Fitting an antibody to the helical face of an HPt domain

A surface that mixes oily and charged side chains poses a chemical problem: a binder must cover the nonpolar groups without stranding the polar ones away from water. The helical site on this HPt domain-containing protein offered such a mixture, with leucines and methionines near acidic residues and arginines.

Target sequence: MPGISHLDQAATQELRNIMGNEFALLVQTFIRDSAQRIEAIRSAVTGVDADALRRAAHSFKGSAGNMGAPRLAELCRSLEELGRVGDATSAFPLIDELVIEYGAVERELTALLR

Starting antibody Fv: VH: EVKLEESGAELVRPGASVTLSCAASGYKFLLYDIHWVKQPPVGGLEWIGTLNPALDTTAYNQNFKGRATLTADKSSSTAYMELRSLTSEDSAVYYCTRGGLFFDLGLGFNKFDYWGQGTSVTVSS VL: DIQMTQSPSSLSASLGGKVTITCQSSQDIYKFIGWYQHKPGKGPRLLIHYASELAPDIPSRFSGSGSGRDYSFSISNLEPEDTATYYCLQSFSDPRTFGAGTKLELK

Here is the predicted structure of the unmutated complex.
């Protein structure tokens, strides 16, 4: 969506203020962890492992929320709920949305480091 | 140099409470979570819980819920653990350790890279 | 809770040799595992995180591997200072849980 930020601008600015010189490290750490969590989510859905889906999505929801990425966090909440009710197979369309939204969040976070 | 200095040994009676401290230096205290870990005299390590000192948010191992309280004093960069209703099973060495950067994002990069020296707690009648 | 089954509980080895310690999780932990060295009177020391990544300043004679539920940790070219108890820790899901530990003695 052109012109719509995938980051909560006010929350992200406050995070930069809190983190100071360590903000770049936080962004790099988030990106690395997110890639690993996305892979855990894909594997859980492919393997029809609803409990693993719930656990991985729960963790990613927390980190996405803390980084000021509300759409990403909401997608994680939806995946977590599918895991909680034991319906990992309904998660496939949400994985596609998750990857697209994460890509946008990663690009915006990376741009803040320039 | 990152350093976590824990308080000294405690000898306490059953039913009492104890508060242990963990003074942090050499890094930005508010940027990292603090975790607490128990080592009984026999047996392995057990995770107690985590505190985010910037927001005062906590999460606890269910085994310690209702008995442990984690807090921090931002001005002194010191984390605290109060453990209540002590029994002989609480006799152990307690460690504080530095957890992940800011809200312990995603548990997955959750490495305990710096540890305190441990505080011995002995609960005896 | 995710259980971490660590083995062996103890072992003896010769200087210059190699040892391997394993941890099996009760469910897939997707490489969210770390390995710690613990000596009496000191806090644990992080050696390996994310299954195979060396912590800063840790010599490459320490190594880790694994995926799924099955993880291994090895020390090659054993030195006297390696006498310690070693623990795995899963950090995939709370509560974080340790293996029971492996006591290593050098002869």
């Amino acid at each position: 969506m052109p012109g719509i930020s995938h980051l909560d601008q006010a929350a992200t600015q406050e995070l930069r203020n809190i983190m100071g010189n360590e903000f770049a490290l936080l962004v790099q750490t988030f990106i690395r962890d997110s890639a690993q969590r996305i892979e855990a989510i894909r594997s859980a859905v492919t393997g029809v492992d609803a409990d693993a889906l719930r656990r991985a999505a729960h963790s990613f929801k927390g980190s996405a929320g803390n980084m000021g990425a509300p759409r990403l966090a909401e997608l994680c909440r939806s995946l977590e709920e599918l895991g909680r009710v034991g319906d990992a197979t309904s998660a496939f369309p949400l994985i596609d949305e998750l990857v697209i939204e994460y890509g946008a969040v990663e690009r915006e976070l990376t741009a803040l480091l320039r | 140099e990152v350093k976590l200095e824990e308080s000294g040994a405690e000898l306490v009676r059953p039913g009492a409470s104890v508060t242990l401290s963990c003074a942090a230096s050499g890094y930005k205290f508010l940027l990292y979570d603090i975790h607490w870990v128990k080592q009984p005299p026999v047996g392995g390590l057990e995770w107690i819980g985590t505190l985010n000192p910037a927001l005062d948010t906590t999460a606890y191992n269910q085994n310690f819920k209702g008995r442990a309280t984690l807090t921090a004093d931002k001005s002194s960069s010191t984390a605290y653990m109060e453990l209540r209703s002590l029994t002989s099973e609480d006799s152990a060495v307690y460690y504080c350790t530095r957890g992940g950067l800011f809200f312990d994002l995603g548990l997955g990069f959750n490495k305990f890279d710096y540890w305190g020296q441990g505080t011995s707690v002995t609960v005896s009648s | 809770d995710i259980q971490m089954t660590q083995s062996p509980s103890s072992l003896s080895a010769s200087l210059g040799g190699k040892v391997t310690i394993t941890c099996q999780s009760s469910q897939d932990i997707y490489k969210f595992i770390g390995w710690y060295q613990h000596k009496p009177g000191k806090g644990p020391r992080l050696l390996i995180h994310y299954a195979s990544e060396l912590a800063p300043d840790i010599p490459s004679r320490f190594s880790g591997s694994g995926s799924g539920r099955d993880y291994s940790f090895s020390i090659s070219n054993l030195e006297p200072e390696d006498t310690a108890t070693y623990y795995c820790l899963q950090s995939f899901s709370d509560p974080r849980t340790f293996g029971a530990g492996t006591k290593l003695e050098l002869k």

All structures and binding effects described here were computed, and none was measured in an experiment. Numbering runs sequentially along each chain. Antibody residues are marked heavy or light, and all others belong to the target. Each mutant was compared with the parent sequence, the best design up to that point.

Heavy L101F with light F92L made predicted binding much weaker. In the parent, heavy Leu101 had rested on Leu25 and Leu26, while light Phe92 lay against Arg55 and Ala56. The mutant could not be docked reliably, so its contacts offered no explanation.

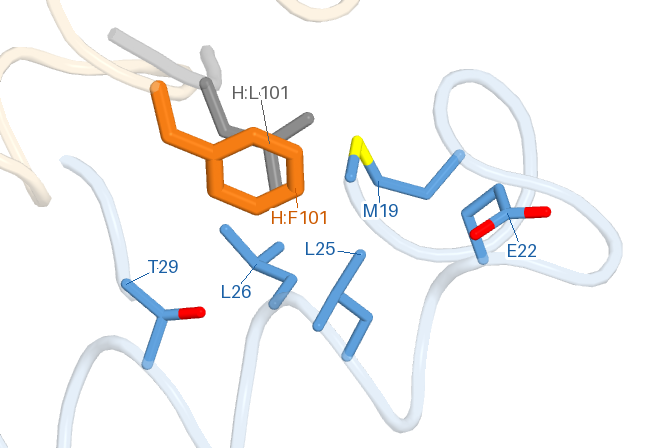
Heavy L101F near target Leu25 and Leu26, with the old side chain gray, the new one orange and target residues blue. Here and below, any dashes link polar atoms that lie close in one sampled model; the discussion ignores those that don't recur across predictions.

With heavy Y32D and light Y50L, predicted binding was reduced. Heavy Asp32 lost the tyrosine's faint contact with Leu25, and light Leu50 only grazed Gln36, where the ring had packed. Neighboring contacts with Leu15, Leu26 and Arg37 also disappeared, suggesting a generally looser fit.

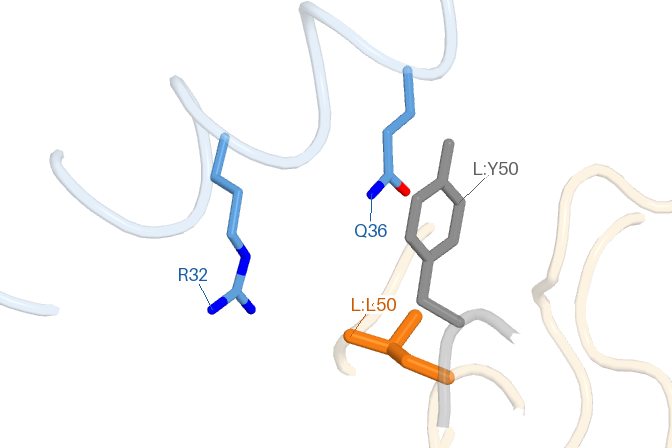
Light Y50L beside target Arg32 and Gln36.

Heavy G99A/L101F with light S93G was inferior by the score. Heavy Ala99, like the glycine, made no lasting contact, and heavy Phe101 kept Leu25 but exchanged Leu26 for Thr29. Light Gly93 lacked the hydroxyl available for serine's hydrogen bond to Arg55. The individual effects could not be separated.

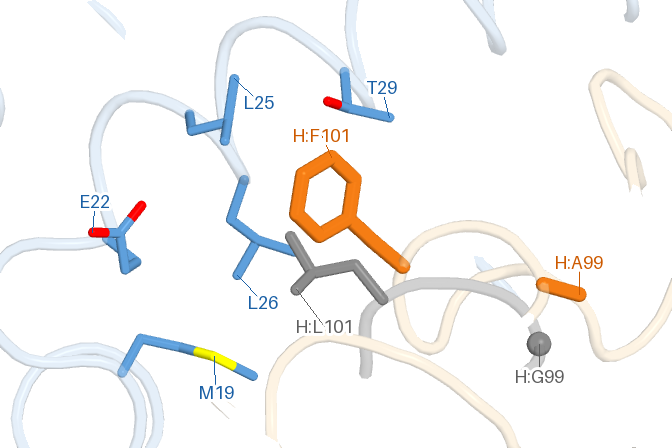
Heavy G99A/L101F with target Met19, Leu25, Leu26 and Thr29.

Predicted binding was weaker for heavy F102W/L105R with light Y50S. The antibody shifted, and although heavy Trp102 reached Leu26 and Asn66, light Ser50 lost Gln36. Heavy Arg105 formed backbone hydrogen bonds with Asp33 and Arg37 in place of leucine's packing on Leu26, Ser63, Asn66 and Met67. A charged group was probably ill suited to that partly oily patch.

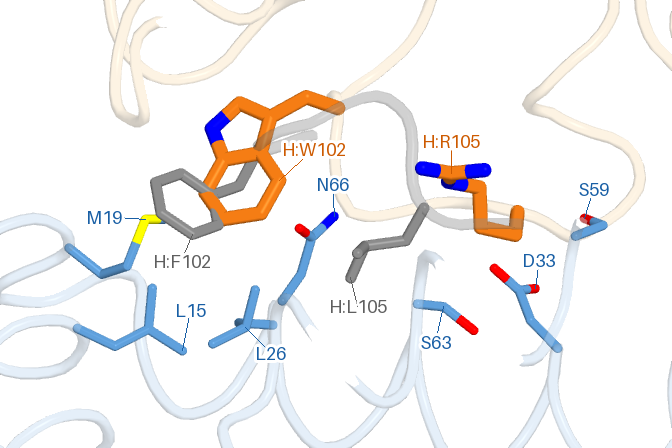
Heavy F102W/L105R among target Leu15, Met19, Leu26, Asp33 and Asn66.

Heavy L105V with light Y50L also reduced predicted binding. The shorter valine only brushed Asn66, and light Leu50 lost Gln36. The salt bridge from light Glu53 to Arg32 broke too. Both replacements stayed hydrophobic, but apparently lacked the necessary reach.

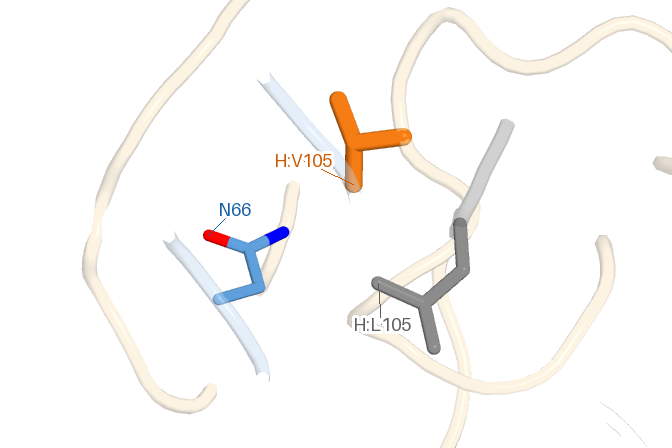
Heavy L105V near target Asn66, with the old binder superimposed on the new pose.

Heavy F103V/D104I with light S93G improved predicted binding and became the parent sequence. Heavy Asp104 had lacked a steady partner, whereas isoleucine packed on Leu26 and Phe30. Heavy Val103 also reached Leu26 and formed a backbone hydrogen bond with Asn66. Light Gly93 gave up the hydrogen bond to Arg55, but light Tyr30 gained one to Asp49. Covering the nonpolar patch plausibly drove the gain, though no mutation was tested alone.

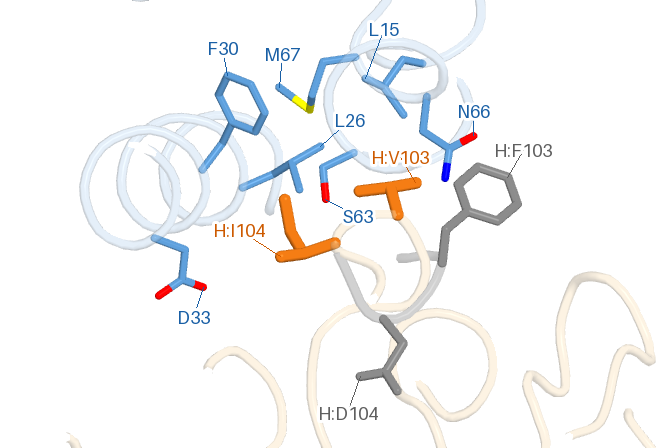
Heavy F103V/D104I with target Leu26, Phe30 and Asn66.

Heavy F102Y/G106N/F109S left predicted binding essentially unchanged, and the parent was retained. Heavy Tyr102 lost the packing on Ile18, heavy Ser109 lost that on Asp33, and heavy Asn106, like the glycine, only skimmed the target. The lost contacts seemed to contribute little.

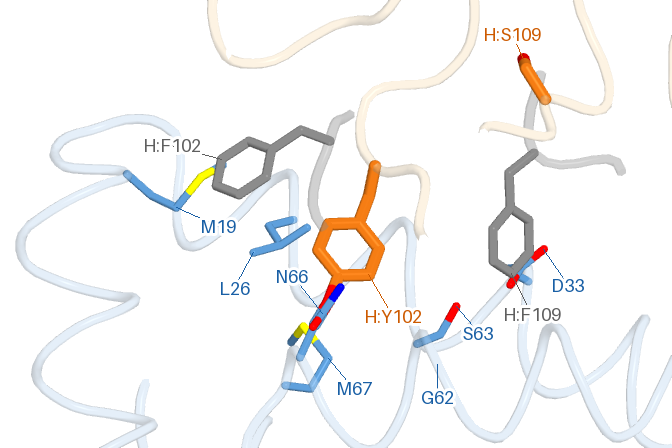
Heavy F102Y/F109S near target Met19, Asp33 and Asn66.

Heavy V103F/F109E with light G93S gave weaker predicted binding. Light Ser93 recovered its hydrogen bond to Arg55, and heavy Glu109 traded packing on Asp33 for a salt bridge with Arg32. Heavy Phe103, however, left Leu26 for Leu15 and Ile18. Exposed polar pairs compete with water and may not have offset that change in packing.

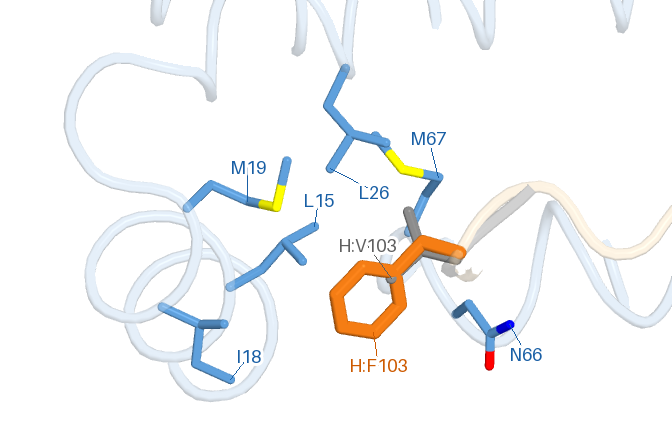
Heavy V103F among target Leu15, Ile18, Leu26 and Asn66.

Heavy L101F/F109L was superior by the score and was carried forward. Heavy Phe101 kept Leu25 and Leu26 while extending to Met19, Glu22 and Thr29, and heavy Leu109 withdrew from Asp33. The broader ring offered a likely explanation, but L101F had appeared in inferior mutants too, so any benefit seemed to depend on the accompanying residues.

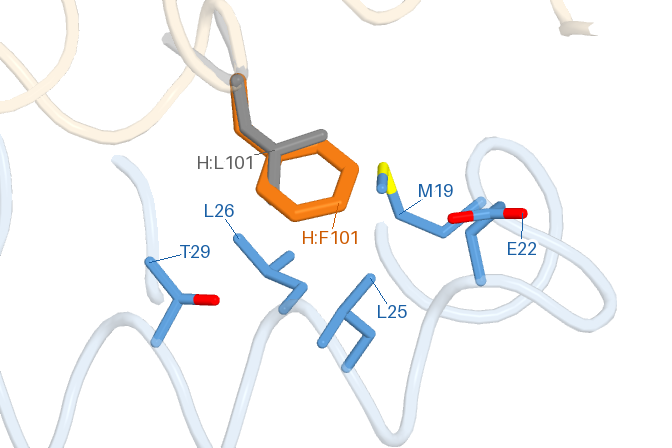
Heavy L101F with target Met19, Glu22, Leu25, Leu26 and Thr29.

Light Y50T/D94N sharply reduced predicted binding. It removed the ring that lay against Gln36 and an acidic group at the fringe of Arg55. No dependable pose emerged, leaving the cause uncertain.

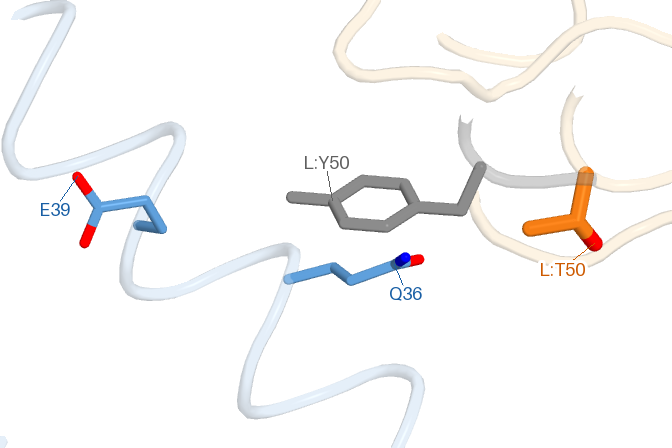
Light Y50T near target Gln36 and Glu39.

Predicted binding was stronger with heavy K28Q/I104L, which became the new parent. Heavy Leu104 retained Leu26, Thr29 and Phe30 but contacted Met67 instead of Asp33, a better chemical match for a hydrocarbon side chain. Heavy Gln28 lost lysine's hydrogen bond to the Met19 backbone, while heavy Tyr32 settled against Glu22. Either mutation could have contributed.

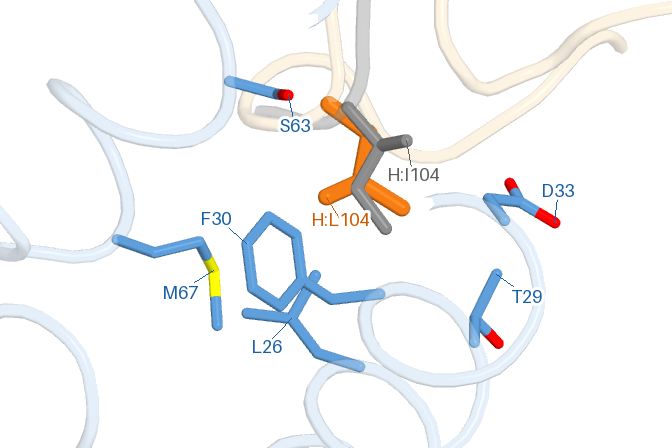
Heavy I104L among target Leu26, Thr29, Phe30, Asp33 and Met67.

Heavy L31H/L109P was inferior by the score. Heavy His31 kept leucine's contact with Met19 and hydrogen-bonded to Glu22 and the Ile18 backbone. Heavy Pro109 touched Asp33, but heavy Leu107 lost Asp33 and Arg37. Proline's rigid backbone may have disturbed the loop.

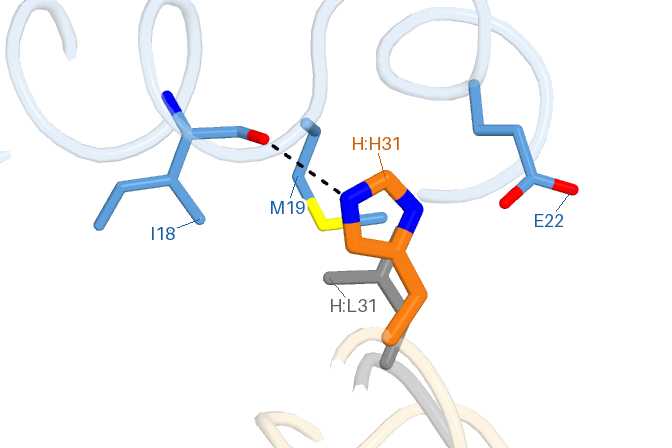
Heavy L31H beside target Ile18, Met19 and Glu22.

Heavy L31W with light E53F greatly weakened predicted binding. Heavy Trp31 still met Met19 and Glu22, but heavy Tyr32 and heavy Phe101 both lost Glu22, including the tyrosine's hydrogen bond. Light Phe53 remained peripheral, like the glutamate. The change at heavy position 31 may have unsettled its neighbors.

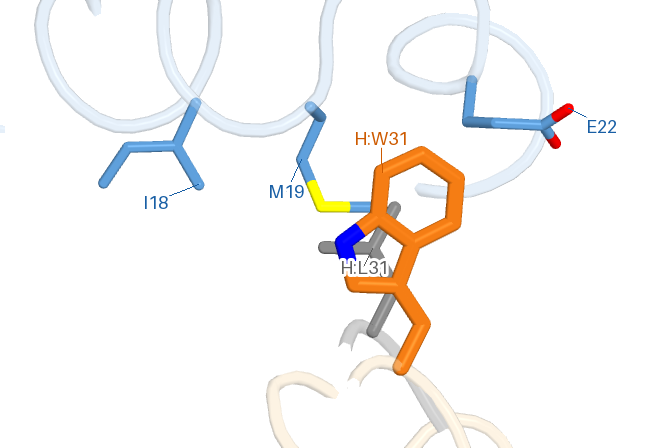
Heavy L31W beside target Ile18, Met19 and Glu22.

A large reduction in predicted binding followed heavy Q28R/Y32L with light Y50L. Heavy Arg28 gained hydrogen bonds to the Ile18 and Met19 backbone, and light Leu50 preserved the Gln36 contact. Heavy Leu32, lacking a hydroxyl, lost Glu22 altogether, and heavy Leu104 left Met67. These losses presumably outweighed the new bonds.

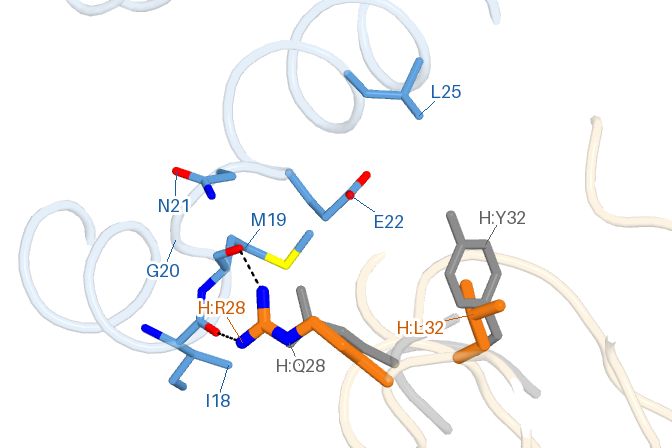
Heavy Q28R/Y32L near target Ile18, Met19, Glu22 and Leu25.

Heavy L31F/V103P was far inferior by the score. Heavy Phe31 kept leucine's partners, yet heavy Tyr32 and heavy Phe101 again lost Glu22. Heavy Pro103 surrendered Leu15, Leu26 and the backbone hydrogen bond to Asn66, consistent with proline's restricted shape and missing amide hydrogen.

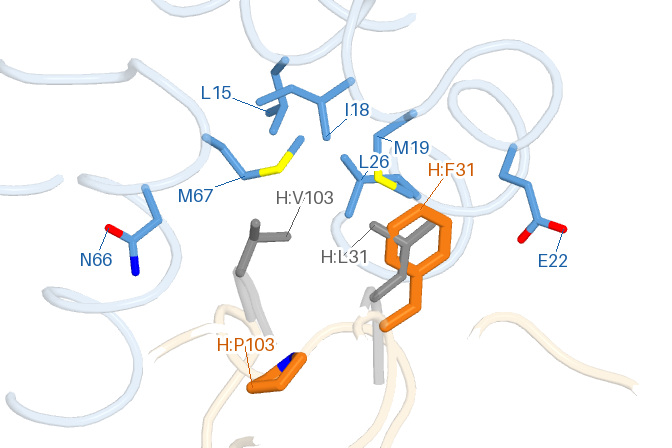
Heavy L31F/V103P with target Leu15, Met19, Glu22, Leu26 and Asn66.

For heavy L31I/F101E, predicted binding was much weaker. Heavy Ile31 retained Met19 and Glu22, but the pose shifted and heavy Tyr32 lost Glu22. Heavy Glu101 abandoned the ring's nonpolar contacts and lay near Asp33, probably adding charge repulsion to the loss of packing.

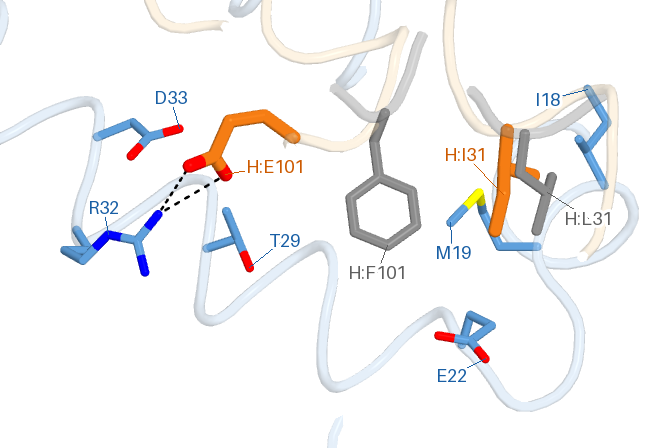
Heavy L31I/F101E near target Met19, Glu22 and Asp33, with the old binder superimposed on the new pose.

Heavy G106N/L109W with light D94Y strongly reduced predicted binding. Heavy Asn106 and light Tyr94 lost faint contacts with Arg37 and Ser59, and with Arg55, respectively, while heavy Trp109 gained Asp33. These modest differences did not explain so large an effect.

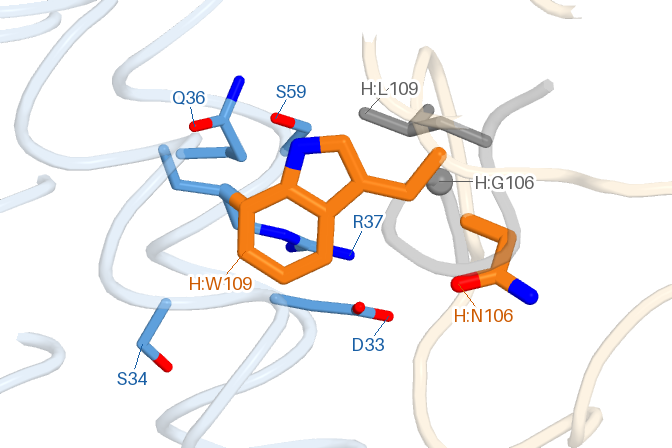
Heavy G106N/L109W near target Asp33, Arg37 and Ser59.

The best design overall differed from the start by heavy K28Q/L101F/F103V/D104L/F109L and light S93G. Its predicted binding was far stronger, and its interface was modelled with confidence.

Final antibody Fv: VH: EVKLEESGAELVRPGASVTLSCAASGYQFLLYDIHWVKQPPVGGLEWIGTLNPALDTTAYNQNFKGRATLTADKSSSTAYMELRSLTSEDSAVYYCTRGGFFVLLGLGLNKFDYWGQGTSVTVSS VL: DIQMTQSPSSLSASLGGKVTITCQSSQDIYKFIGWYQHKPGKGPRLLIHYASELAPDIPSRFSGSGSGRDYSFSISNLEPEDTATYYCLQSFGDPRTFGAGTKLELK

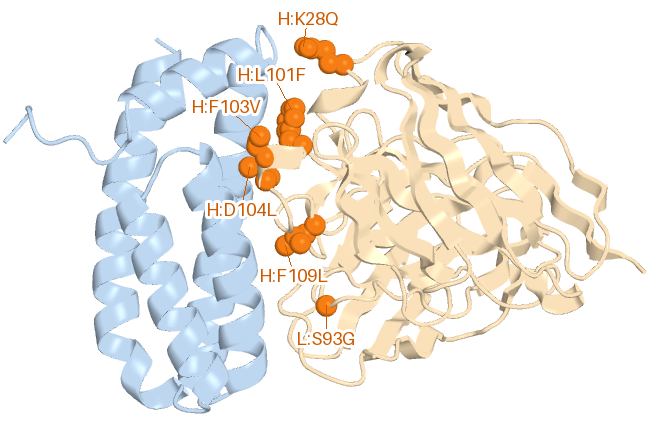
The final complex, with the target pale blue, the antibody pale orange and side chains differing from the start as orange spheres.

The predictions favored a nonpolar third heavy-chain loop covering the patch around Leu26. It carried phenylalanine at heavy 101 against Met19 and Leu25, a compact valine at heavy 103 with a backbone bond to Asn66, and leucines at heavy 104 and 107 against Phe30, with the former also reaching Met67. Heavy Leu31 and heavy Tyr32 held the edge at Glu22, where tyrosine supplied both packing and a hydrogen bond. Aromatic residues at light 30, 32, 50 and 92 covered the region from Gln36 to Arg55.

Mutants fared poorly in the predictions when they put charge at heavy 101 or 105, introduced proline into that loop, or replaced heavy Leu31, heavy Tyr32 or light Tyr50. Because mutations always came in groups, these preferences remained inferences. Taken together, they favored well-fitted nonpolar coverage and a preserved Glu22 contact over additional polar bonds at the rim.